# Mutating an antibody against mouse interleukin-15

The target, mouse interleukin-15 (residues unprefixed): NWIDVRYDLEKIESLIQSIHIDTTLYTDSDFHPSCKVTAMNCFLLELQVILHEYSNMTLNETVRNVLYLANSTLSSNKNVAESGCKECEELEEKTFTEFLQSFIRIVQMFINTS

The starting antibody Fv (heavy chain H:, light chain L:, each numbered sequentially): VH: EVQLVESGGGLVQPGGSLRLSCAASGFTFSISRMNWVRQAPGKGLEWVSWIRRGGSRTYYADSVKGRFTISRDNAKNSLSLQMNSLRDEDTAVYYCARSRSSGLSNSLDVWGQGTTVTVSS VL: DIQMTQSPSSVSASVGDRVTITCRASQGIFNYLAWYQQKPGKAPKFLIYANSILESGVPSRFSGSGSGTDFTLTISSLQPEDFATYYCLQNFNILYTFGGGTKVEIK

This is the structural model for those sequences.
């Protein structure tokens, strides 16, 4: 569920205080509610970059858990394409810290509307 | 209309180099993820590489890592693949393809017609 | 890397037959699966994304189903233009992987 996803994202925020991550990621800072599934998908796809580029075991376990929980929850919400939404490549690249902050905000929106 | 046109294929000896190009039109190239995919004669498709819109990140299949370099020139709507240290197994038709990231997946939605690379003695 | 095992490698069928093609992923990929059709000498044609969503212009006789690790492409009533090779693609992780292909041939 989305509450567990938020917990894991906050754990990642804590972990990166001791792990240097210089990767920038496509970050939707101002998503429209009609595109919330598209925006969430971009966050999940970008998180795959972290798994590929870093080998820290605790970080990777936590990231894998976020991907699992979020994708499992999205699968129960029907895979209908949203129209008129930004592509991930249209989004601005932000620091991983900024990315996580925006990611937590969209997760909180999913919590508040479910 | 969306089009991708590959060029630069040819015959090259093992150990040689070749540079492929892909000219894009009909869409906003500068904000699109671009890929190379190859197909050896009589074989299946093999993804080779993709590049982010600004060139900030590039990714490669293990079979080509360290030998091939993907690059792009957004001012010219051009994608390139520099192929070095070529081997017989690199013989293939090379396709340029766009990834669609909108909606729910990164699918290769537009393909060029391919350019043929033959590596042989 | 995520390995994609596609079966069968070929199938002989007649016009009007129902044809099913399967892909199995070496790990769960949720619905991050696409299907492509390729005719000899031509570039692949995009058919299905997100496992089950048809690309615009693709006939409704094509459908995708399955989840997790096991996926199926179904052609409900095979037409002459459907004789081709079909590929699945996983795009769950950064390094995309195609299945080995399934050739659909005239019986």

Every structure here is computer-generated, and every effect on binding is predicted from those structures rather than measured.

## The heavy-chain loops near E87 and E89

What does H:S32Y do, at a serine that only grazes E89?

Prediction: The mutation is neutral and is not kept. The tyrosine rests against E87, while H:S101 gains backbone hydrogen bonds and loses its bond to E89, changes that may offset one another.

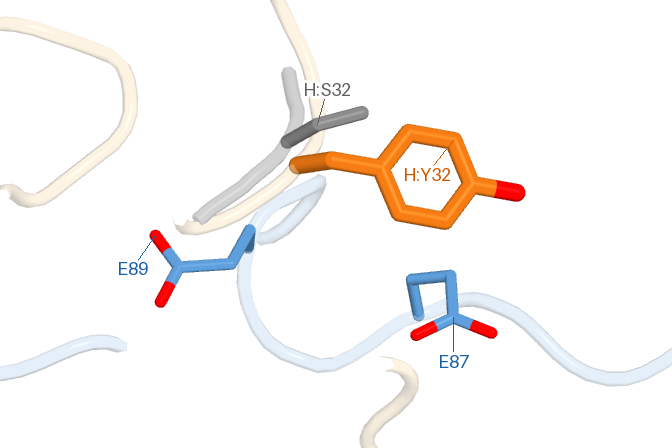
H:S32Y near E87 and E89, with the old side chain gray, the new one orange and target residues blue. Throughout, dashed lines are the polar contacts of just the one model drawn; a bond that most other predictions lack is treated as absent in the text.

What about H:G103L, H:S105L and L:N91T? The glycine skims T38 and N41, the serine N41, and the asparagine L45.

Prediction: This mutant ranks slightly better and becomes the running best. H:L103 meets E87 and H:L105 meets N41, while L:T91 stays marginal. H:R100 also gains a salt bridge to E87. The leucines may fill spare room, though no mutation can be credited alone.

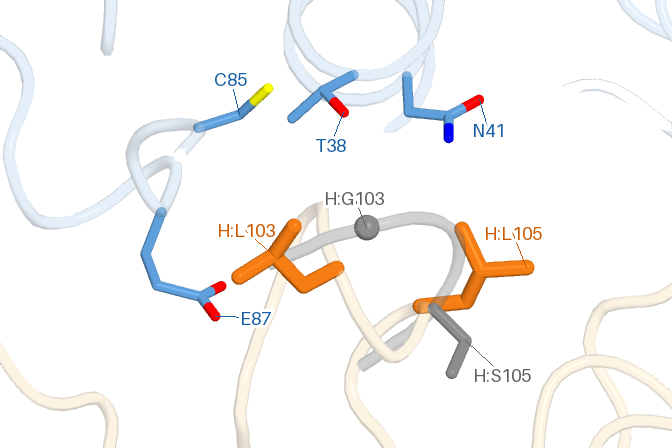
H:G103L and H:S105L beside T38, N41, C85 and E87.

How do H:R33H, H:R100H and L:L95T fare? The arginines form salt bridges with E89 and E87, respectively, and the leucine touches H52.

Prediction: The mutant ranks far worse and is dropped. It cannot be placed reliably on the target, so its contacts are unknown. Histidine, shorter and mostly uncharged, may be a poor substitute for arginine opposite these glutamates.

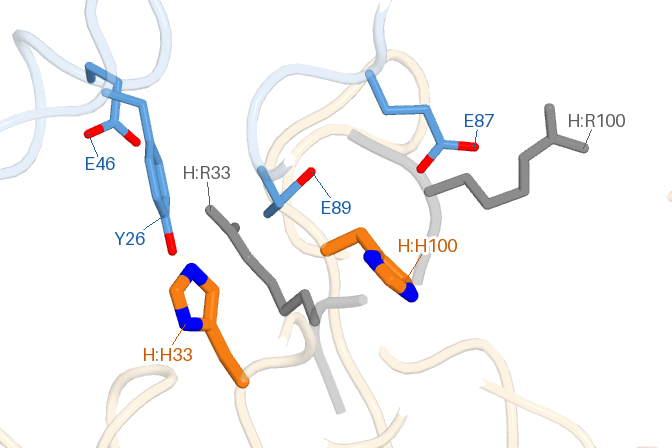
H:R33H and H:R100H with Y26, E46, E87 and E89.

## CDR-H3 and the light-chain loops

What follows from H:S102V, L:Y32H and L:I94T? The serine touches T38 and C42 and hydrogen-bonds to K86 and E87. The tyrosine lies against L45 and hydrogen-bonds to N71, and the isoleucine covers Q48, V49 and H52.

Prediction: Binding is expected to weaken, so the running best stands. H:V102 packs broadly and L:T94 bonds to H52, but L:H32 hardly reaches L45 or N71. That lost reach is one plausible cause.

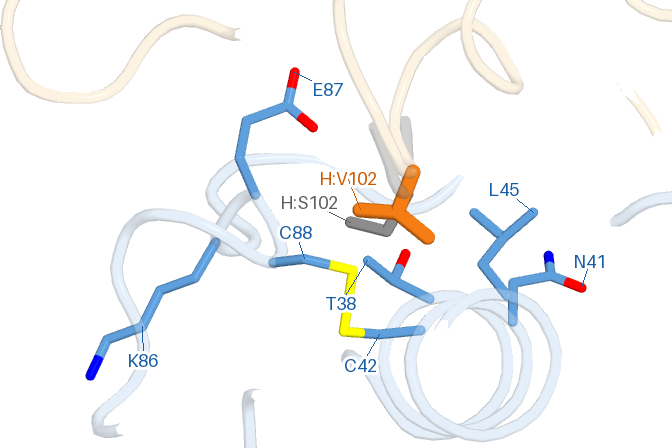
H:S102V among T38, N41, C42, K86 and E87.

And H:Y59H, H:S101R and L:F92N? The tyrosine touches H52 and hydrogen-bonds to E53, the serine bonds to E87, C88 and E89, and the phenylalanine's backbone bonds to Q48.

Prediction: The set is strongly deleterious and is discarded. No dependable bound structure emerges. Arginine might crowd the serine's niche despite its complementary charge, but the other mutations could also be responsible.

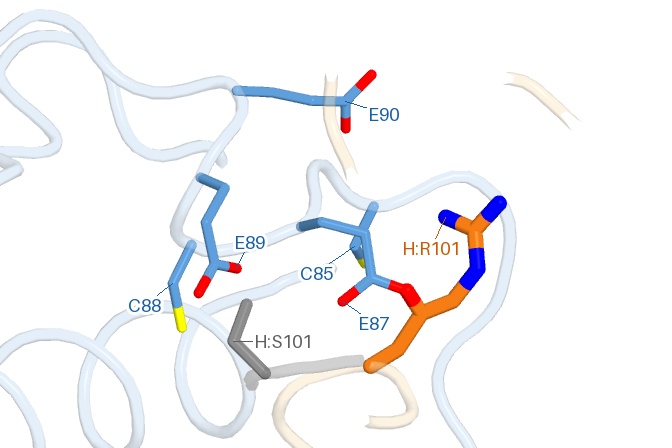
H:S101R beside E87, C88 and E89.

## CDR-H2 around Y26

What happens with H:R52I, H:R53F and H:Y59N? Both arginines lean on Y26, with H:R52 salt-bridging E46 and E93 and H:R53 bonding to the backbone of E89 and L91. H:Y59 contacts H52 and E53.

Prediction: This mutant ranks far worse and is not kept. Its position on the target is uncertain. Putting hydrophobic groups against an acidic patch probably leaves carboxylates without partners.

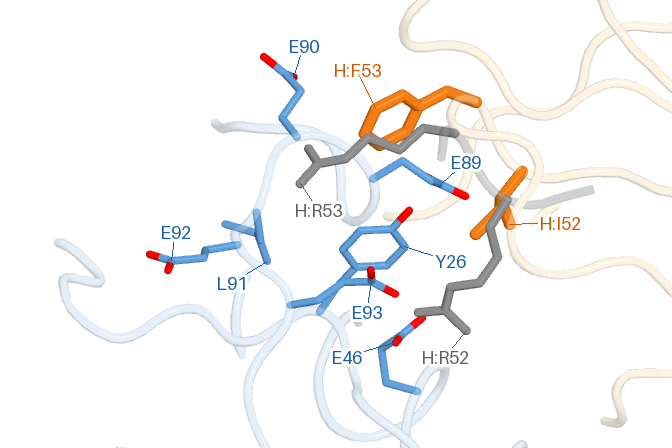
H:R52I and H:R53F near Y26, E46, E89 and E93.

## The loops along the target's helices

What do H:L103F, L:Y32N and L:I94L do? The original residues contact E87, the L45/N71 pair and the Q48/V49/H52 patch, respectively.

Prediction: They destabilize the modelled complex and are set aside. H:F103 turns toward V37, V80 and A81, and L:L94 keeps the isoleucine's partners. L:N32 all but loses L45 and N71, suggesting that asparagine is too short here.

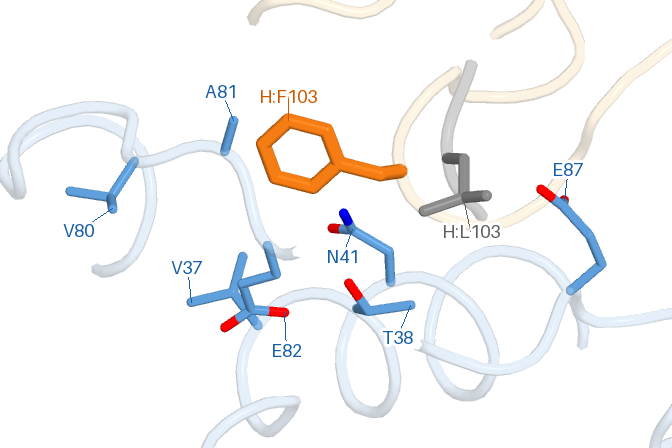
H:L103F with V37, V80, A81 and E87.

What comes of the smaller side chains in H:S102A, H:L105S and L:I94V? H:S102 bonds to K86 and E87, H:L105 rests on N41, and L:I94 on Q48, V49 and H52.

Prediction: The mutant ranks worse and is dropped. H:A102 touches N41 and C42 without the serine's hydrogen bonds, H:S105 makes no lasting contact, and L:V94 retains its neighbours. With the H:R100 salt bridge also gone, a looser CDR-H3 seems a likely cause.

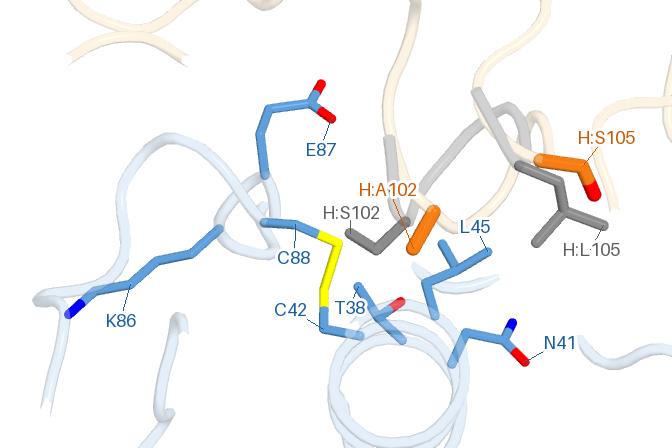
H:S102A and H:L105S near N41, C42, K86 and E87.

How about L:Y32F, L:F92V and L:I94L? The tyrosine contacts L45 and bonds to N71, the phenylalanine's backbone bonds to Q48, and the isoleucine spans Q48, V49 and H52.

Prediction: Much weaker binding is predicted, and none is kept. L:V92 and L:L94 preserve the old contacts, whereas L:F32 touches N71 with no hydroxyl to bond to it. That may contribute, though the local contacts do not fully explain so large a drop.

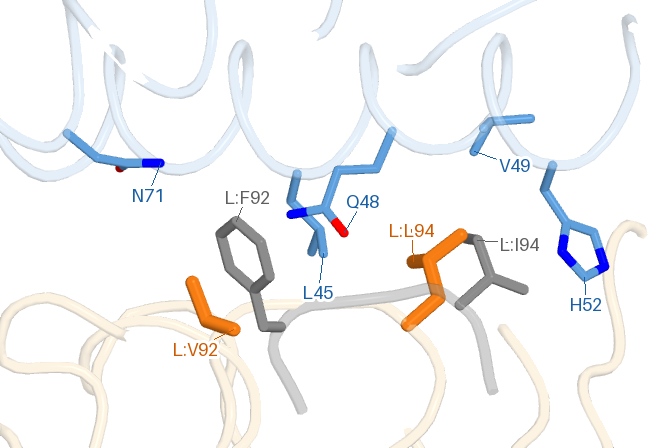
L:I94L and L:F92V beside Q48, V49 and H52.

## The two flanks of the interface

What is the effect of H:R53A, H:S102G and L:F30L? The arginine engages Y26, E89 and L91, the serine T38, C42, K86 and E87, and the phenylalanine Y68, N71 and S72.

Prediction: Together they are harmless, but are not carried forward. H:A53 still touches E89, the H:G102 backbone bonds to N41, and L:L30 settles on L67 and N71. The old side chains may be dispensable, or gains may mask losses.

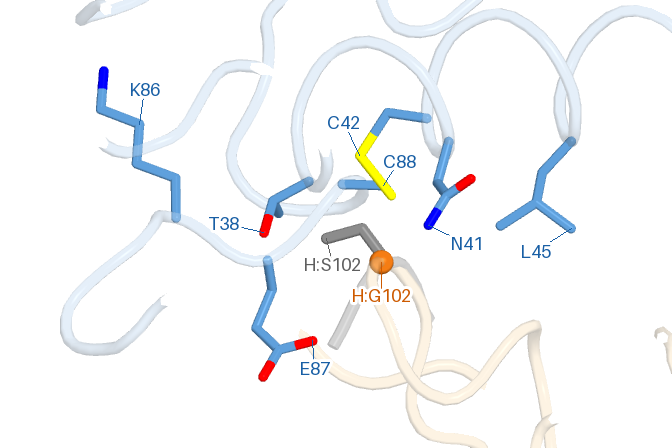
H:S102G among T38, N41, C42, K86 and E87.

What if H:R53A comes with H:I31S and H:G54N? The arginine bonds to Y26, E89 and L91, the isoleucine touches E90, and the glycine has no consistent partner.

Prediction: This mutant ranks better, and all three mutations enter the running best. H:S31 still touches E90, the H:A53 backbone bonds to E89, and H:N54 hydrogen-bonds to Y26 and E93. The asparagine appears to take over the arginine's hold on Y26, but the gain belongs to the set.

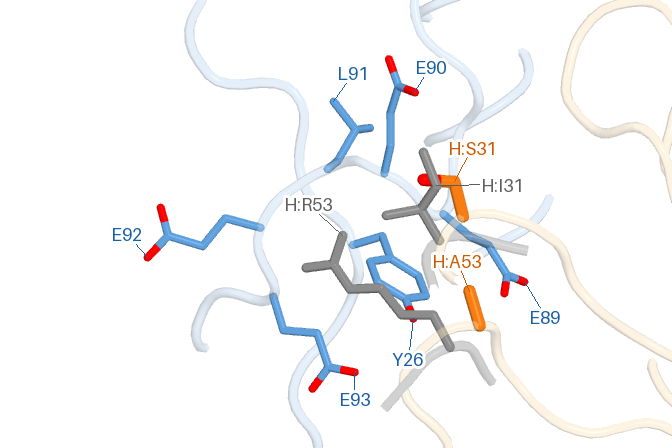
H:R53A and H:I31S near Y26, E89, E90 and E93.

## CDR-H2 with the surrounding loops

What do H:N54G, H:S99G and H:L103F change? The asparagine bonds to Y26 and E93, the serine has no regular contact, and the leucine now only brushes V37, T38, N41 and E82.

Prediction: The result is neutral, leaving the running best in place. H:G54 nearly lets go of Y26 and H:G99 stays out of contact, while H:F103 lies against T38, C85, K86 and E87. One loop's gain may balance the other's loss.

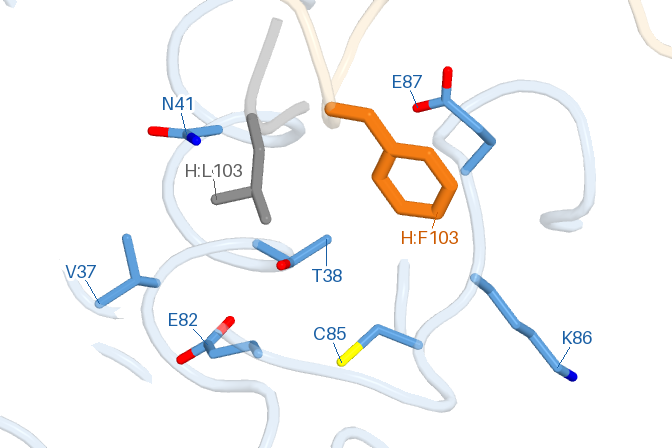
H:L103F with T38, C85, K86 and E87.

Where do H:R52G, H:A53I and H:N106Y lead? The arginine contacts T24 and Y26 and pairs with E46 and E93, the alanine meets E89, and the asparagine L45.

Prediction: The combination is harmful and is rejected. H:I53 adds contact with E90 and H:Y106 bonds to E87, but H:G52 merely grazes E89 and the antibody shifts on the target. Losing the arginine's salt bridges probably outweighs the additions, even though H:R57 picks up E46.

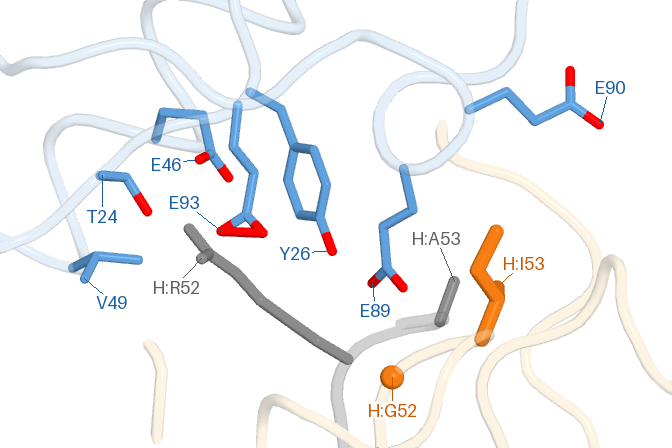
H:R52G and H:A53I near Y26, E46, E89, E90 and E93.

And H:S31T, H:N54G and L:F30I? The serine touches E90, the asparagine Y26 and E93, and the phenylalanine Y68, N71 and S72.

Prediction: The mutant ranks about the same and is not adopted. H:T31 keeps E90, H:G54 keeps the backbone bond to Y26, and L:I30 keeps Y68 and N71. The asparagine side chain therefore seems not to be essential.

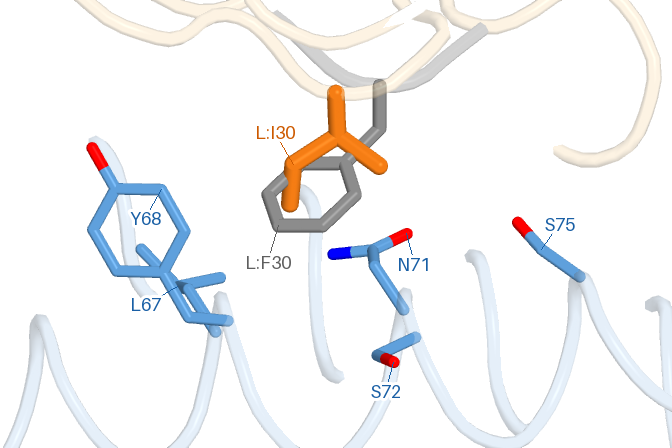
L:F30I beside Y68, N71 and S72.

What results from H:R52Y, H:L103F and L:F92V? The arginine salt-bridges E46 and E93, the leucine sits loosely near T38, and the phenylalanine bonds to Q48 through its backbone.

Prediction: This mutant is expected to bind more weakly and is dropped. H:F103 again lies along C85 to E87, and L:V92 keeps the Q48 bond. H:Y52 touches Y26 and hydrogen-bonds to E46, while its neighbours lose bonds to E89 and Y26. A neutral hydroxyl probably cannot replace arginine's charge.

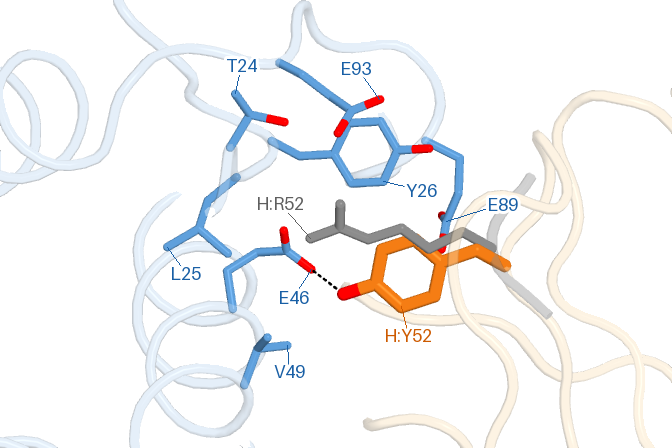
H:R52Y with T24, Y26, E46 and E93.

## The light chain at Q48 and N71

What does L:F92G do alone, at a residue whose backbone bonds to Q48?

Prediction: It is harmless, though not kept. Glycine makes the same backbone bond, which suggests that the ring adds little.

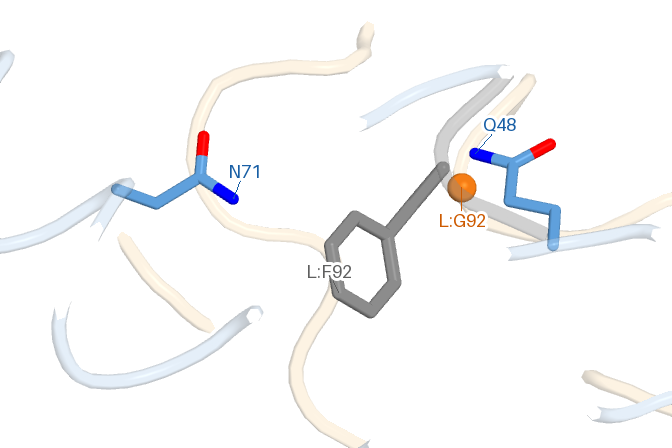
L:F92G near Q48 and N71.

What does L:Y32F do alone, where the tyrosine rests on L45 and N71 and hydrogen-bonds to the latter?

Prediction: The mutation is predicted to destabilize the complex, so tyrosine stays. Phenylalanine holds on to L45 but loses N71, and some CDR-H3 contacts lapse too. Since only the hydroxyl is removed, its bond to N71 is the likeliest explanation.

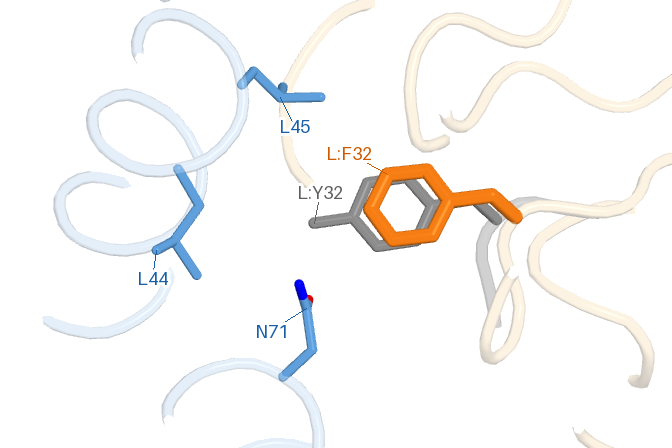
L:Y32F beside L44, L45 and N71.

## The heavy chain at E89 and N41

How does H:R33N fare, replacing an arginine that now salt-bridges both E46 and E89?

Prediction: It is neutral, and the running best is unchanged. Asparagine touches E89 and hydrogen-bonds to it, so an uncharged polar partner may suffice here.

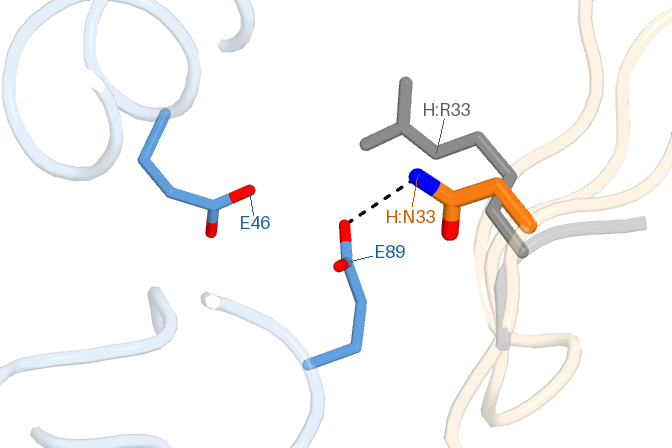
H:R33N with E46 and E89.

What about H:S102G by itself, where the serine touches T38 and its backbone bonds to N41?

Prediction: It is slightly beneficial and joins the running best. Glycine preserves the N41 bond, and neighbouring H:L103 now rests on V37. A more flexible backbone may let the loop settle against the helix.

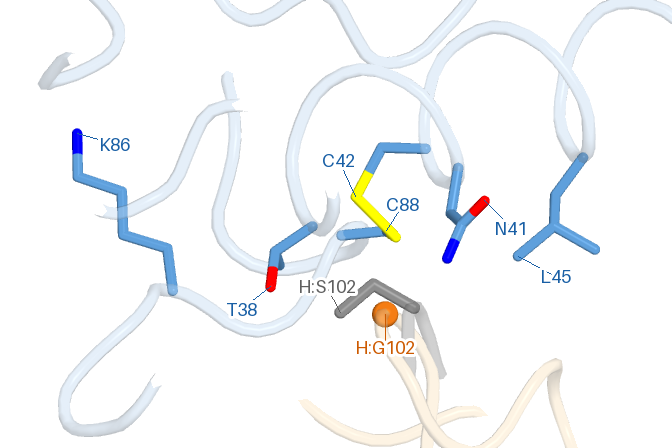
H:S102G near T38, N41 and C42.

## What the target wants from a binder

The best design overall: VH: EVQLVESGGGLVQPGGSLRLSCAASGFTFSSSRMNWVRQAPGKGLEWVSWIRANGSRTYYADSVKGRFTISRDNAKNSLSLQMNSLRDEDTAVYYCARSRSGLLLNSLDVWGQGTTVTVSS VL: DIQMTQSPSSVSASVGDRVTITCRASQGIFNYLAWYQQKPGKAPKFLIYANSILESGVPSRFSGSGSGTDFTLTISSLQPEDFATYYCLQTFNILYTFGGGTKVEIK

It carries H:I31S, H:R53A, H:G54N, H:S102G, H:G103L, H:S105L and L:N91T. It ranks far better than the start, and its interface is modelled with confidence.

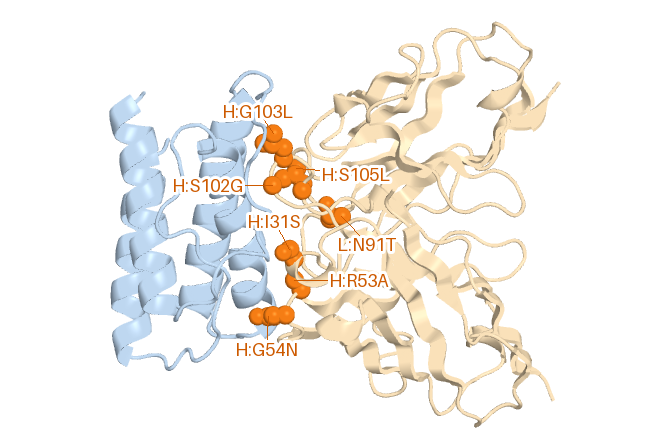
The final complex, with the target pale blue, the binder pale orange and side chains that differ from the start as orange spheres.

Against the target's acidic surface, the predictions favor well-placed arginines and polar groups: H:R52 between E46 and E93, H:R100 and H:S101 at E87, and H:Y59 at E53. Every mutant altering these ranks worse, although each carries other mutations too. Charge is not needed everywhere, since asparagine serves at H:33 and alanine at H:53.

Along the helices, the clearest preference is for tyrosine at L:32, with its ring on L45 and its hydroxyl at N71. Isoleucine is the safest choice at L:94, though its replacements are never tested alone. In CDR-H3, the predictions favor glycine at H:102 and, less certainly, leucines at H:103 and H:105 against V37 and N41. Positions H:31, L:30 and L:92 appear more tolerant.

The predictions argue against shortening L:Y32 or removing its hydroxyl, taking the charge from H:R52, and replacing several partners of the glutamates at once. Extra packing from a bulkier side chain does not reliably make up for those losses.